The target was a NIPSNAP domain-containing protein from Chloroflexi bacterium RBG_13_60_13.

Target sequence: MALFITNTVRIKSGHAQEYLAWVPKIIPIYEKYGVKFHGAFQAAAGEGGTAVYLVSMRDFAAYEDAIQKMQADTAFQAAQKEGGNHIDGNVIQLLVPLPGSAMQ

Starting nanobody, numbered sequentially along the chain: QVQLVESGGGLVQVGGSLRLSCVVSGSINNFLKMGWYRQAPGKRREMVADILFDGRTNYAGSVKGRFTISRDNAKKTSYLQMNNVKPEDTGVYYCRLLGFGLYWGQGTQVTVSS

Computed backbone of the complex, before any changes:
């Protein structure tokens, strides 16, 4: 059963350029650990400076393995801390597909 | 900060029962998997049981039928009911949590005596 993950990020006012410059640095590291990127979205209405990412893992075991390896990866942790300097916060959800979802 | 605190360890006679508890503190409220591992002196830490967010369980063969894992999401707690304990069940029992990160408790000693 695939695990889907959403991350809704609030980008600090005035930090959009720095945040966007950071994103290409972290994506390959996530992909190294088996994260598949399905989409990245900017809020067209609502609170400004919000982005939403949709990613997935093949299964729960792949997610657990990725978390364990990323927590031990100091280059990943440093890159994640750098991105954190450009955001006001984020909300992560771990999701499983409902019956009939086009994404399974 | 996320902290896992085990309790309920101690001395138990062969064939007896013991219940371990692990309480999760901090702001985290999503627990994809909660589990129990154990480590005997000179051995590697080994999985004992785990339980997923939807209640599915997995057990090591050596404890299946004797141990039962459960969770109470409202209390942020997992339980390991240890029945019919054997000398080989002696060790330090660690709570493990998989959520947005992977977290370990500090462990609780279980000693099975004859």
């Amino acid at each position: 059963m695939a695990l889907f993950i959403t991350n809704t990020v609030r980008i600090k006012s005035g930090h959009a350029q720095e945040y966007l410059a950071w994103v290409p640095k972290i994506i390959p590291i996530y992909e190294k650990y088996g994260v598949k990127f399905h989409g990245a979205f900017q809020a067209a209405a609502g609170e400004g400076g919000t982005a939403v990412y949709l990613v997935s893992m093949r299964d729960f075991a792949a997610y657990e393995d990725a978390i364990q390896k990323m927590q031990a990866d100091t280059a990943f942790q440093a890159a994640q801390k750098e991105g954190g300097n450009h955001i006001d916060g984020n909300v992560i959800q771990l999701l499983v597909p409902l019956p009939g979802s086009a994404m399974q | 900060q996320v902290q896992l605190v085990e309790s309920g360890g101690g001395l138990v006679q062969v064939g007896g029962s013991l219940r371990l508890s692990c309480v999760v503190s901090g702001s985290i409220n999503n627990f994809l998997k909660m589990g129990w591992y154990r480590q005997a002196p000179g051995k590697r830490r080994e999985m004992v049981a785990d339980i997923l967010f939807d209640g599915r369980t997995n057990y090591a063969g050596s404890v299946k039928g004797r141990f039962t894992i459960s969770r109470d999401n409202a209390k942020k707690t997992s339980y390991l009911q240890m029945n019919n304990v054997k000398p080989e069940d002696t060790g330090v029992y660690y709570c493990r949590l998989l959520g947005f990160g992977l977290y370990w408790g500090q462990g609780t000693q279980v000693t099975v005596s004859s």

All structures and binding effects described here came from computation, and none was measured.

The first variant was F53N+L102I. In the starting binder, which served as the template, F53 of CDR2 lay against target F60 and V96, while L102 of CDR3 rested on target Q68 and made a backbone hydrogen bond to Q71. Predicted affinity following F53N+L102I turned out lower. N53 only grazed F60, whereas I102 kept the leucine's contacts and added I67. Replacing an aromatic ring with a small polar amide on a hydrophobic patch was the likelier cost, although the two mutations were not separated.

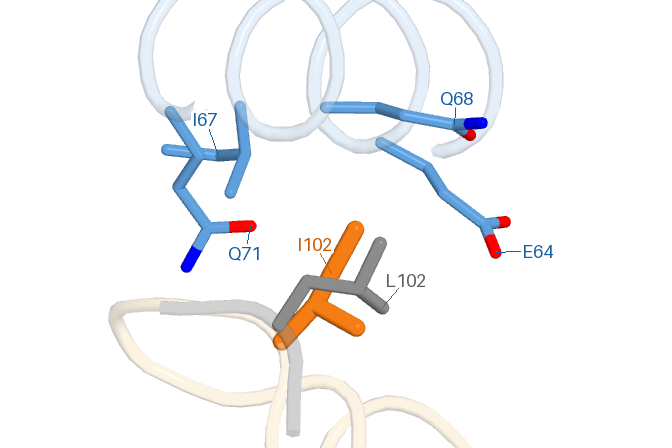
L102I beside target E64, I67, Q68 and Q71, with the old side chain in gray, the new one in orange and the target's residues in blue. Only one of the repeated predictions is pictured each time, with dashes for its possible hydrogen bonds; the description keeps to bonds found in a majority of the models.

Next came K33Y+F100M. Binder K33, in CDR1, formed a salt bridge with target E64, and binder F100, in CDR3, sat against target I92 and L94. Applied to the template, the pair was predicted to be highly detrimental to binding. No reliable pose emerged. Tyrosine could not supply the positive charge, and methionine offered a flexible chain in place of a flat ring, so either loss may have been responsible.

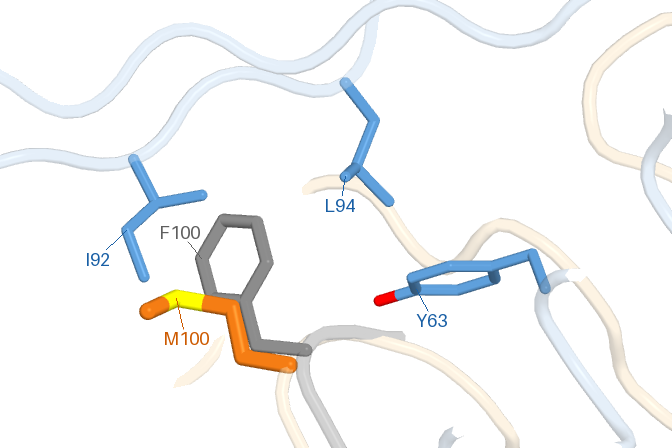
F100M laid onto the template's pose, with target Y63, I92 and L94.

L52A+F100Y+G101D+L102M changed one residue in CDR2 and three in CDR3. Binder L52 touched target F60, F100 covered I92 and L94, G101 brushed I67 and Q71, and L102 met Q68 and Q71. With these mutations, modelled binding got much worse. The binder could not be placed with confidence. Alanine offered less hydrophobic surface, and a hydroxyl and a carboxylate had been introduced near nonpolar target residues, but no single cause could be assigned.

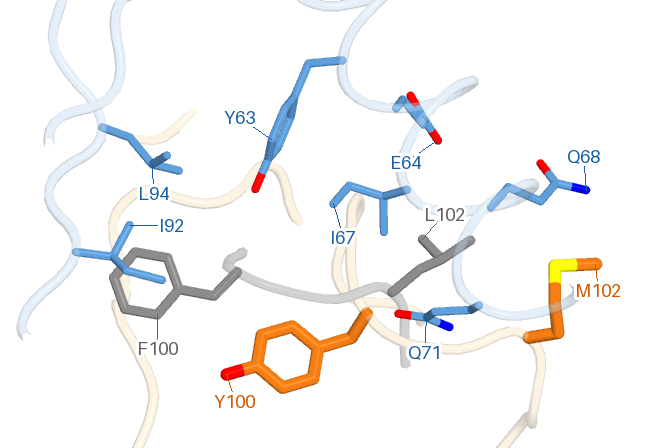
F100Y and L102M superposed on the template's pose, near target I67, Q68, Q71, I92 and L94.

In F53W+L102A, the binder's ring on target F60 and V96 was enlarged, and its leucine on target Q68 was shortened. With both swapped in, the nanobody ended up a weaker predicted binder. W53 touched the same residues as the phenylalanine had. A102 kept the backbone hydrogen bond to Q71 but no longer packed against Q68, which now made a hydrogen bond with binder R96. The lost packing may have outweighed that new bond, though a poorer fit of tryptophan was also possible.

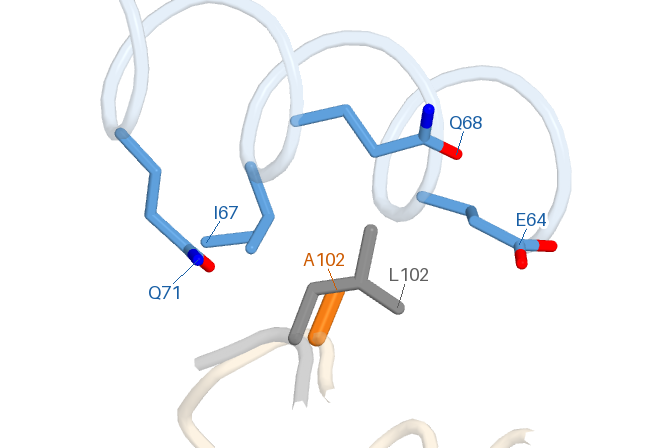
L102A with target E64, I67, Q68 and Q71.

N29F altered a CDR1 residue of the binder that had no persistent contact with the target. The mutation was expected to weaken the complex greatly. The prediction gave no dependable pose, and the contacts did not explain why. One possibility was that asparagine supported the shape of CDR1, which also carried the contact residues L32 and K33.

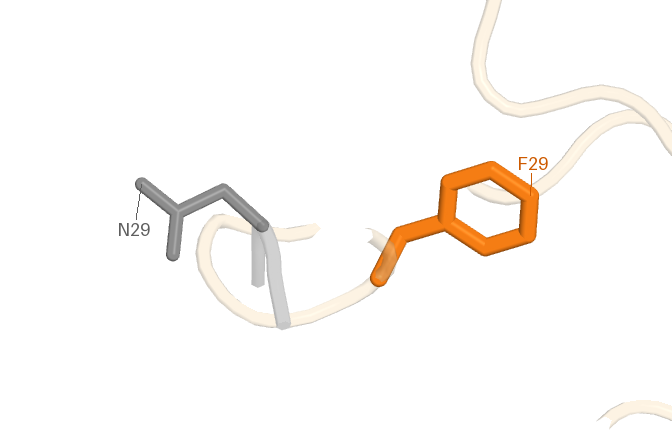
N29F laid onto the template's pose, with no target residue close enough to be drawn.

The following variant was L52N+F53L+G99L+L102I. Binder L52 and F53 both lay on target F60, with F53 also reaching V96. The backbone of G99 was hydrogen bonded to target Y63, and L102 met Q68 and Q71. The calculation flagged a loss of affinity. Neither N52 nor L53 held on to the target. L99 kept the bond to Y63, I102 touched I67 and Q68 but lost the bond to Q71, and binder K33 gained packing against E64. The release of F60 by CDR2 seemed the most plausible cause.

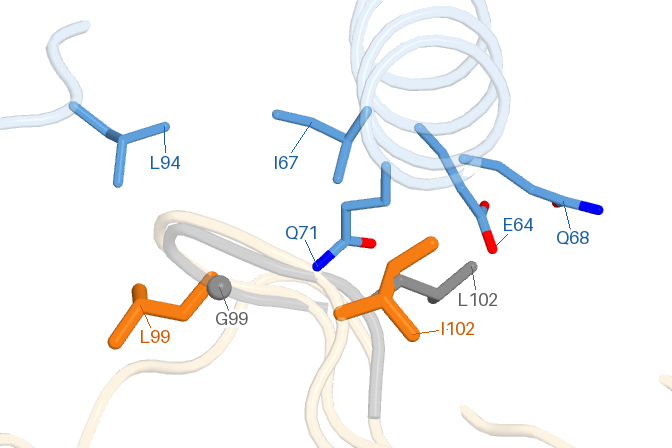
L102I and G99L among target E64, I67, Q68, Q71 and L94.

G99L was then made alone, at the binder glycine whose backbone bonded to target Y63. Computed affinity turned out higher, and this variant became the template. The hydrogen bond remained and no new steady contact appeared, so the contacts offered no explanation. Leucine allows fewer backbone conformations than glycine and may have steadied CDR3 in its bound shape. The result also suggested that the preceding variant had suffered from its other mutations.

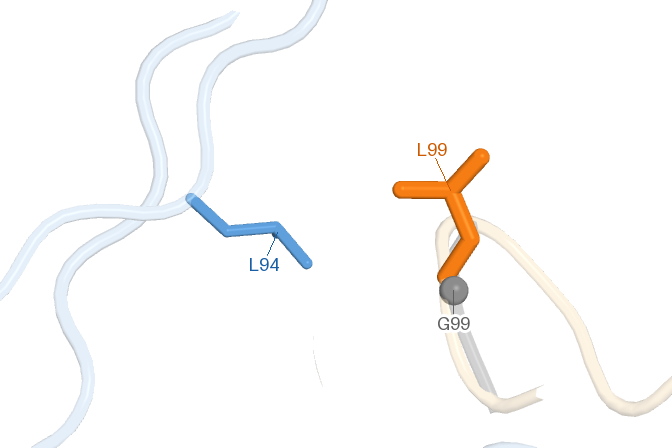
G99L next to target L94.

G101A+L102I was built on that template, where binder G101 lightly touched target Y63, I67 and Q71, and L102 lay on I67 and Q68 with its backbone bonded to Q71. The pair was predicted to be beneficial for binding and was carried forward. A101 still only skimmed I67 and Q71, and I102 had the same partners as the leucine. Replacing another glycine and adding a β-branched residue may have stiffened the loop, but neither could be credited alone. L102I had appeared in two weaker variants, both of which had also lost CDR2 contacts.

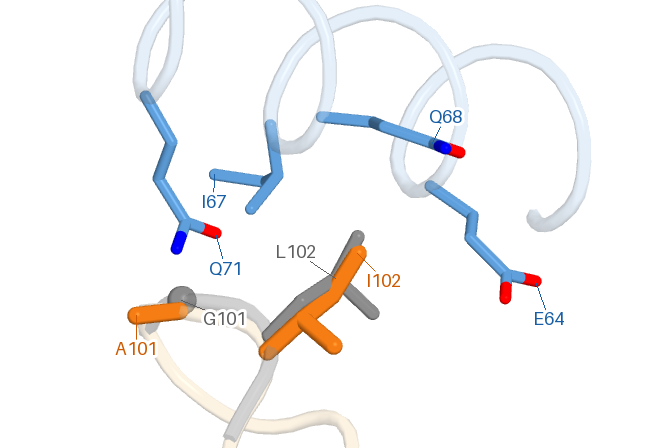
L102I and G101A facing target E64, I67, Q68 and Q71.

R96H replaced the binder's CDR3 arginine, which formed a salt bridge with target E64. In the model, binding to the target got worse, and the template was kept. H96 still reached E64, but through a hydrogen bond. Histidine is shorter than arginine and mostly uncharged at neutral pH, so this single mutation suggested that the glutamate was better served by a full positive charge.

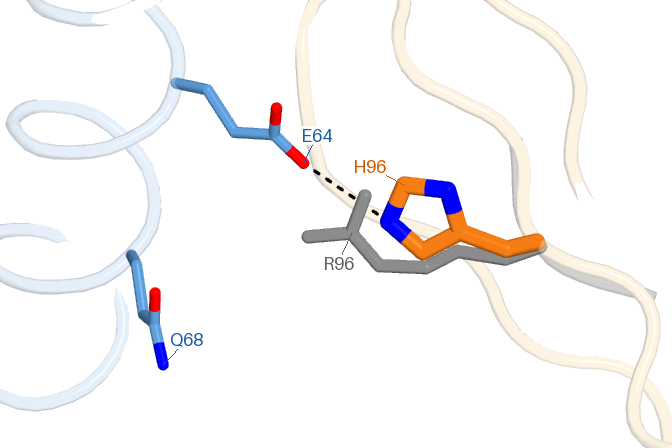
R96H with target E64 and Q68.

L32R+F53L+R96I+L99W involved all three CDRs. Binder L32 nestled against target L3, Y63 and L94, F53 lay on F60 and V96, R96 paired with E64, and the L99 backbone bonded to Y63. The nanobody ended up a far weaker predicted binder. No trustworthy pose was found. Placing a charge in a hydrophobic site and removing a salt-bridge partner of E64 were both likely liabilities, though the changes at 53 and 99 could have contributed.

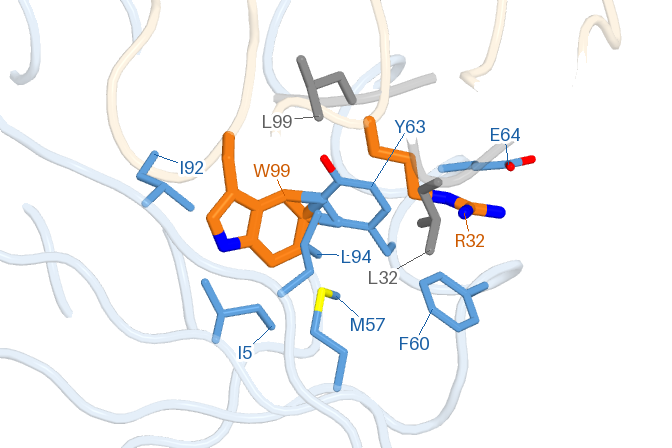
L32R and L99W among target I5, M57, F60, Y63, E64, I92 and L94.

In L98E+A101Q, both mutations lay in the binder's CDR3. L98 rested on target Y63 and E64, and A101 made only glancing contact with I67 and Q71. The pair was expected to destabilize the complex severely. The binding mode was left unresolved. A glutamate at 98 would have lost hydrophobic packing and faced the like charge of E64, and glutamine may have been too large for position 101.

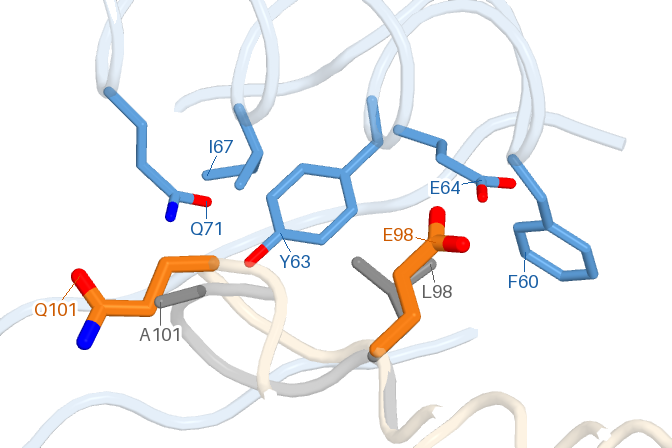
L98E and A101Q overlaid on the template's pose, with target F60, Y63, E64, I67 and Q71.

N58K added a positive charge at a CDR2 position of the binder that did not steadily touch the target. The computed effect on affinity was close to none, and the template stayed as it was. K58 found no lasting partner either, so the charge was presumably too far from the target to matter.

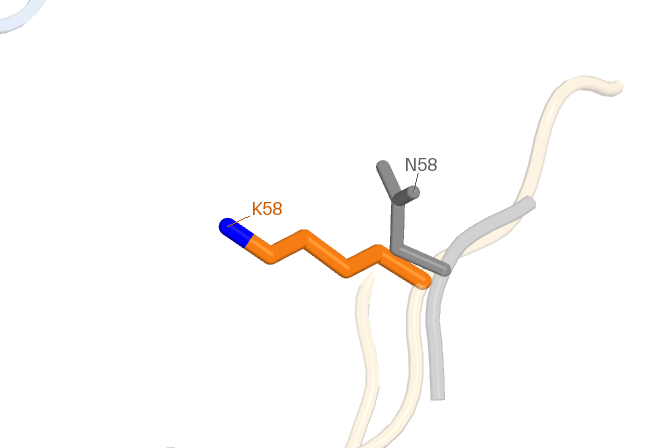
N58K, with no target residue near enough to be shown.

I102F put an aromatic ring where the binder's isoleucine lay against target I67 and Q68 and bonded through its backbone to Q71. Predicted affinity turned out much lower. F102 kept I67 and Q68 and extended to E64, but the hydrogen bond to Q71 was gone. The ring may have shifted the backbone and crowded the glutamate that binder K33 and R96 paired with. Touching more of the target had not compensated.

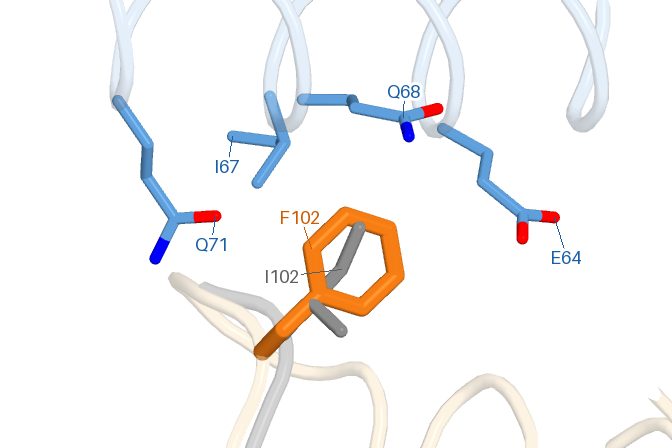
I102F against target E64, I67, Q68 and Q71.

The next variant was I28D+L52W+F53Y+G55D. Binder I28 and G55 had no regular target contact, L52 touched target F60, and F53 touched F60 and V96. Together, the mutations were predicted to benefit binding, and all four entered the template. W52 and Y53 both lay against F60, while the aspartates stayed clear of the target. Position 53 no longer packed on V96, nor binder L32 on target L3. Two aromatic rings may have covered F60 well enough to offset those losses, but indirect effects of the aspartates could not be excluded.

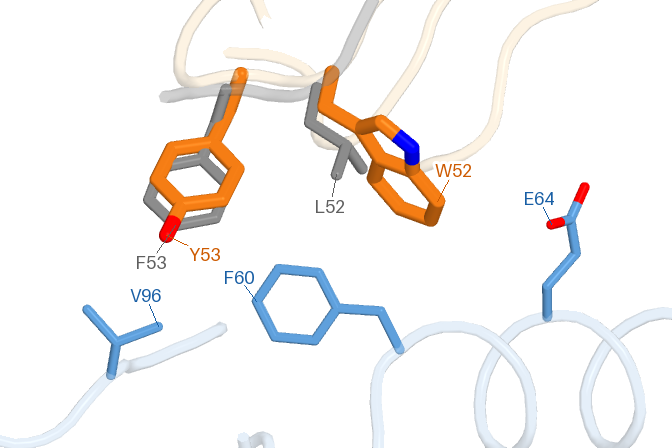
F53Y and L52W near target F60, E64 and V96.

W52F+Y53F+R56S+A101L followed. In the template, binder W52 and Y53 lay on target F60, R56 just reached it, and A101 brushed I67 and Q71. With this set, modelled binding got far worse. Both phenylalanines kept F60, and F53 regained V96. S56 lost touch with the target, and L101 pressed against Q71. The contacts did not account for so large a drop. Less coverage of F60 or too much bulk at 101 were both possible, the latter being consistent with the earlier aspartate and glutamine variants.

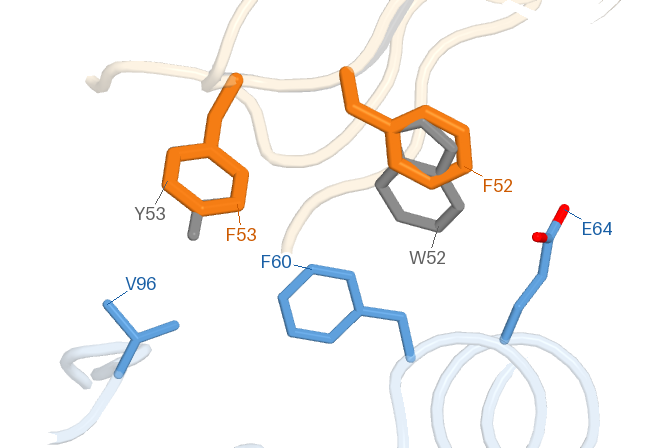
Y53F and W52F beside target F60, E64 and V96.

L98I+L99F changed neighboring leucines in the binder's CDR3. L98 now lay across target Y63, E64 and I67, and L99 made the backbone hydrogen bond to Y63. Swapping in the pair left a much weaker predicted binder. I98 retained Y63 and E64 but lost I67, and F99 kept the hydrogen bond without adding packing. Branching closer to the backbone may have spoiled the fit at 98, or the ring at 99 may have disturbed the loop.

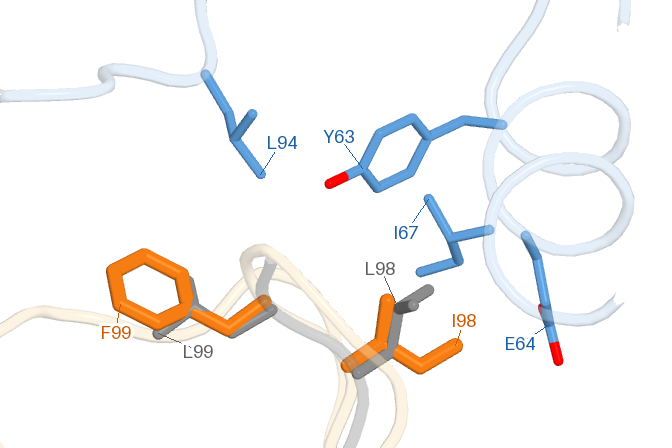
L98I and L99F with target Y63, E64, I67 and L94.

In L32P+L98P+L99M+I102L, binder L32 had been resting on target F60, Y63 and L94, and L98 on Y63, E64 and I67. L99 bonded to Y63, and I102 met I67, Q68 and Q71. The mutations were expected to weaken the complex sharply, and the template was retained. No credible pose was obtained. The prolines were the main suspects, since each removed a packing leucine and a backbone NH while constraining its loop. Leucine at 102 had been compatible with the pose in earlier templates.

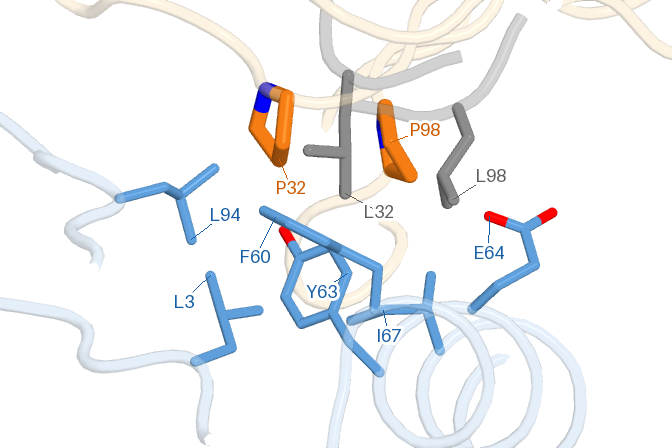
L32P and L98P among target L3, F60, Y63, E64, I67 and L94.

The best design overall was therefore the last template, carrying I28D+L52W+F53Y+G55D+G99L+G101A+L102I. It was predicted to bind far better than the starting nanobody, and its interface was modelled with confidence.

Final sequence: QVQLVESGGGLVQVGGSLRLSCVVSGSDNNFLKMGWYRQAPGKRREMVADIWYDDRTNYAGSVKGRFTISRDNAKKTSYLQMNNVKPEDTGVYYCRLLLFAIYWGQGTQVTVSS

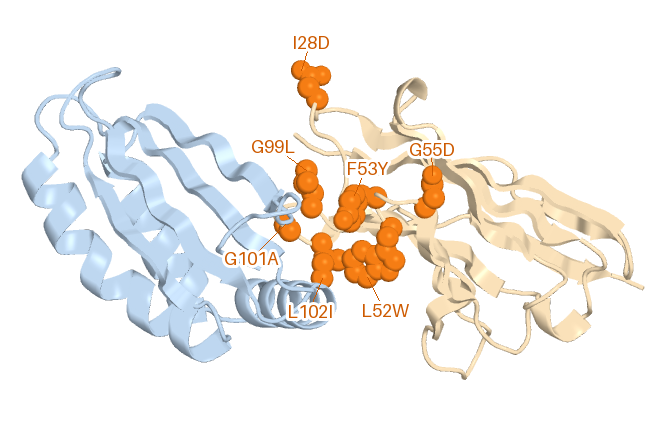
The whole final complex, with the target in pale blue, the binder in pale orange and the side chains that differ from the start as orange spheres.

For this target, the predictions favored hydrophobic coverage of the helical face bearing F60, Y63 and I67, and of the adjacent strand residues I92 and L94. The binder supplied it with aromatic W52 and Y53 on F60, L32 on F60, Y63 and L94, L98 on Y63, E64 and I67, and F100 on I92 and L94. These positions were only ever changed alongside others, so their individual requirements remained inferences. Target E64 was best met by positive side chains, K33 and R96, with direct evidence for the arginine.

In the binder's CDR3, the predictions also favored leucine over glycine at 99, a small residue at 101 and a medium aliphatic one at 102, with the backbone hydrogen bonds from 99 to target Y63 and from 102 to target Q71 intact. The changes to avoid, judged singly, were histidine at 96 and phenylalanine at 102 or 29, even though 29 made no steady contact. Judged in combinations, they were charges or prolines at 32 and 98, small or polar replacements for the residues covering target F60, aromatic rings at 99, and larger side chains at 101.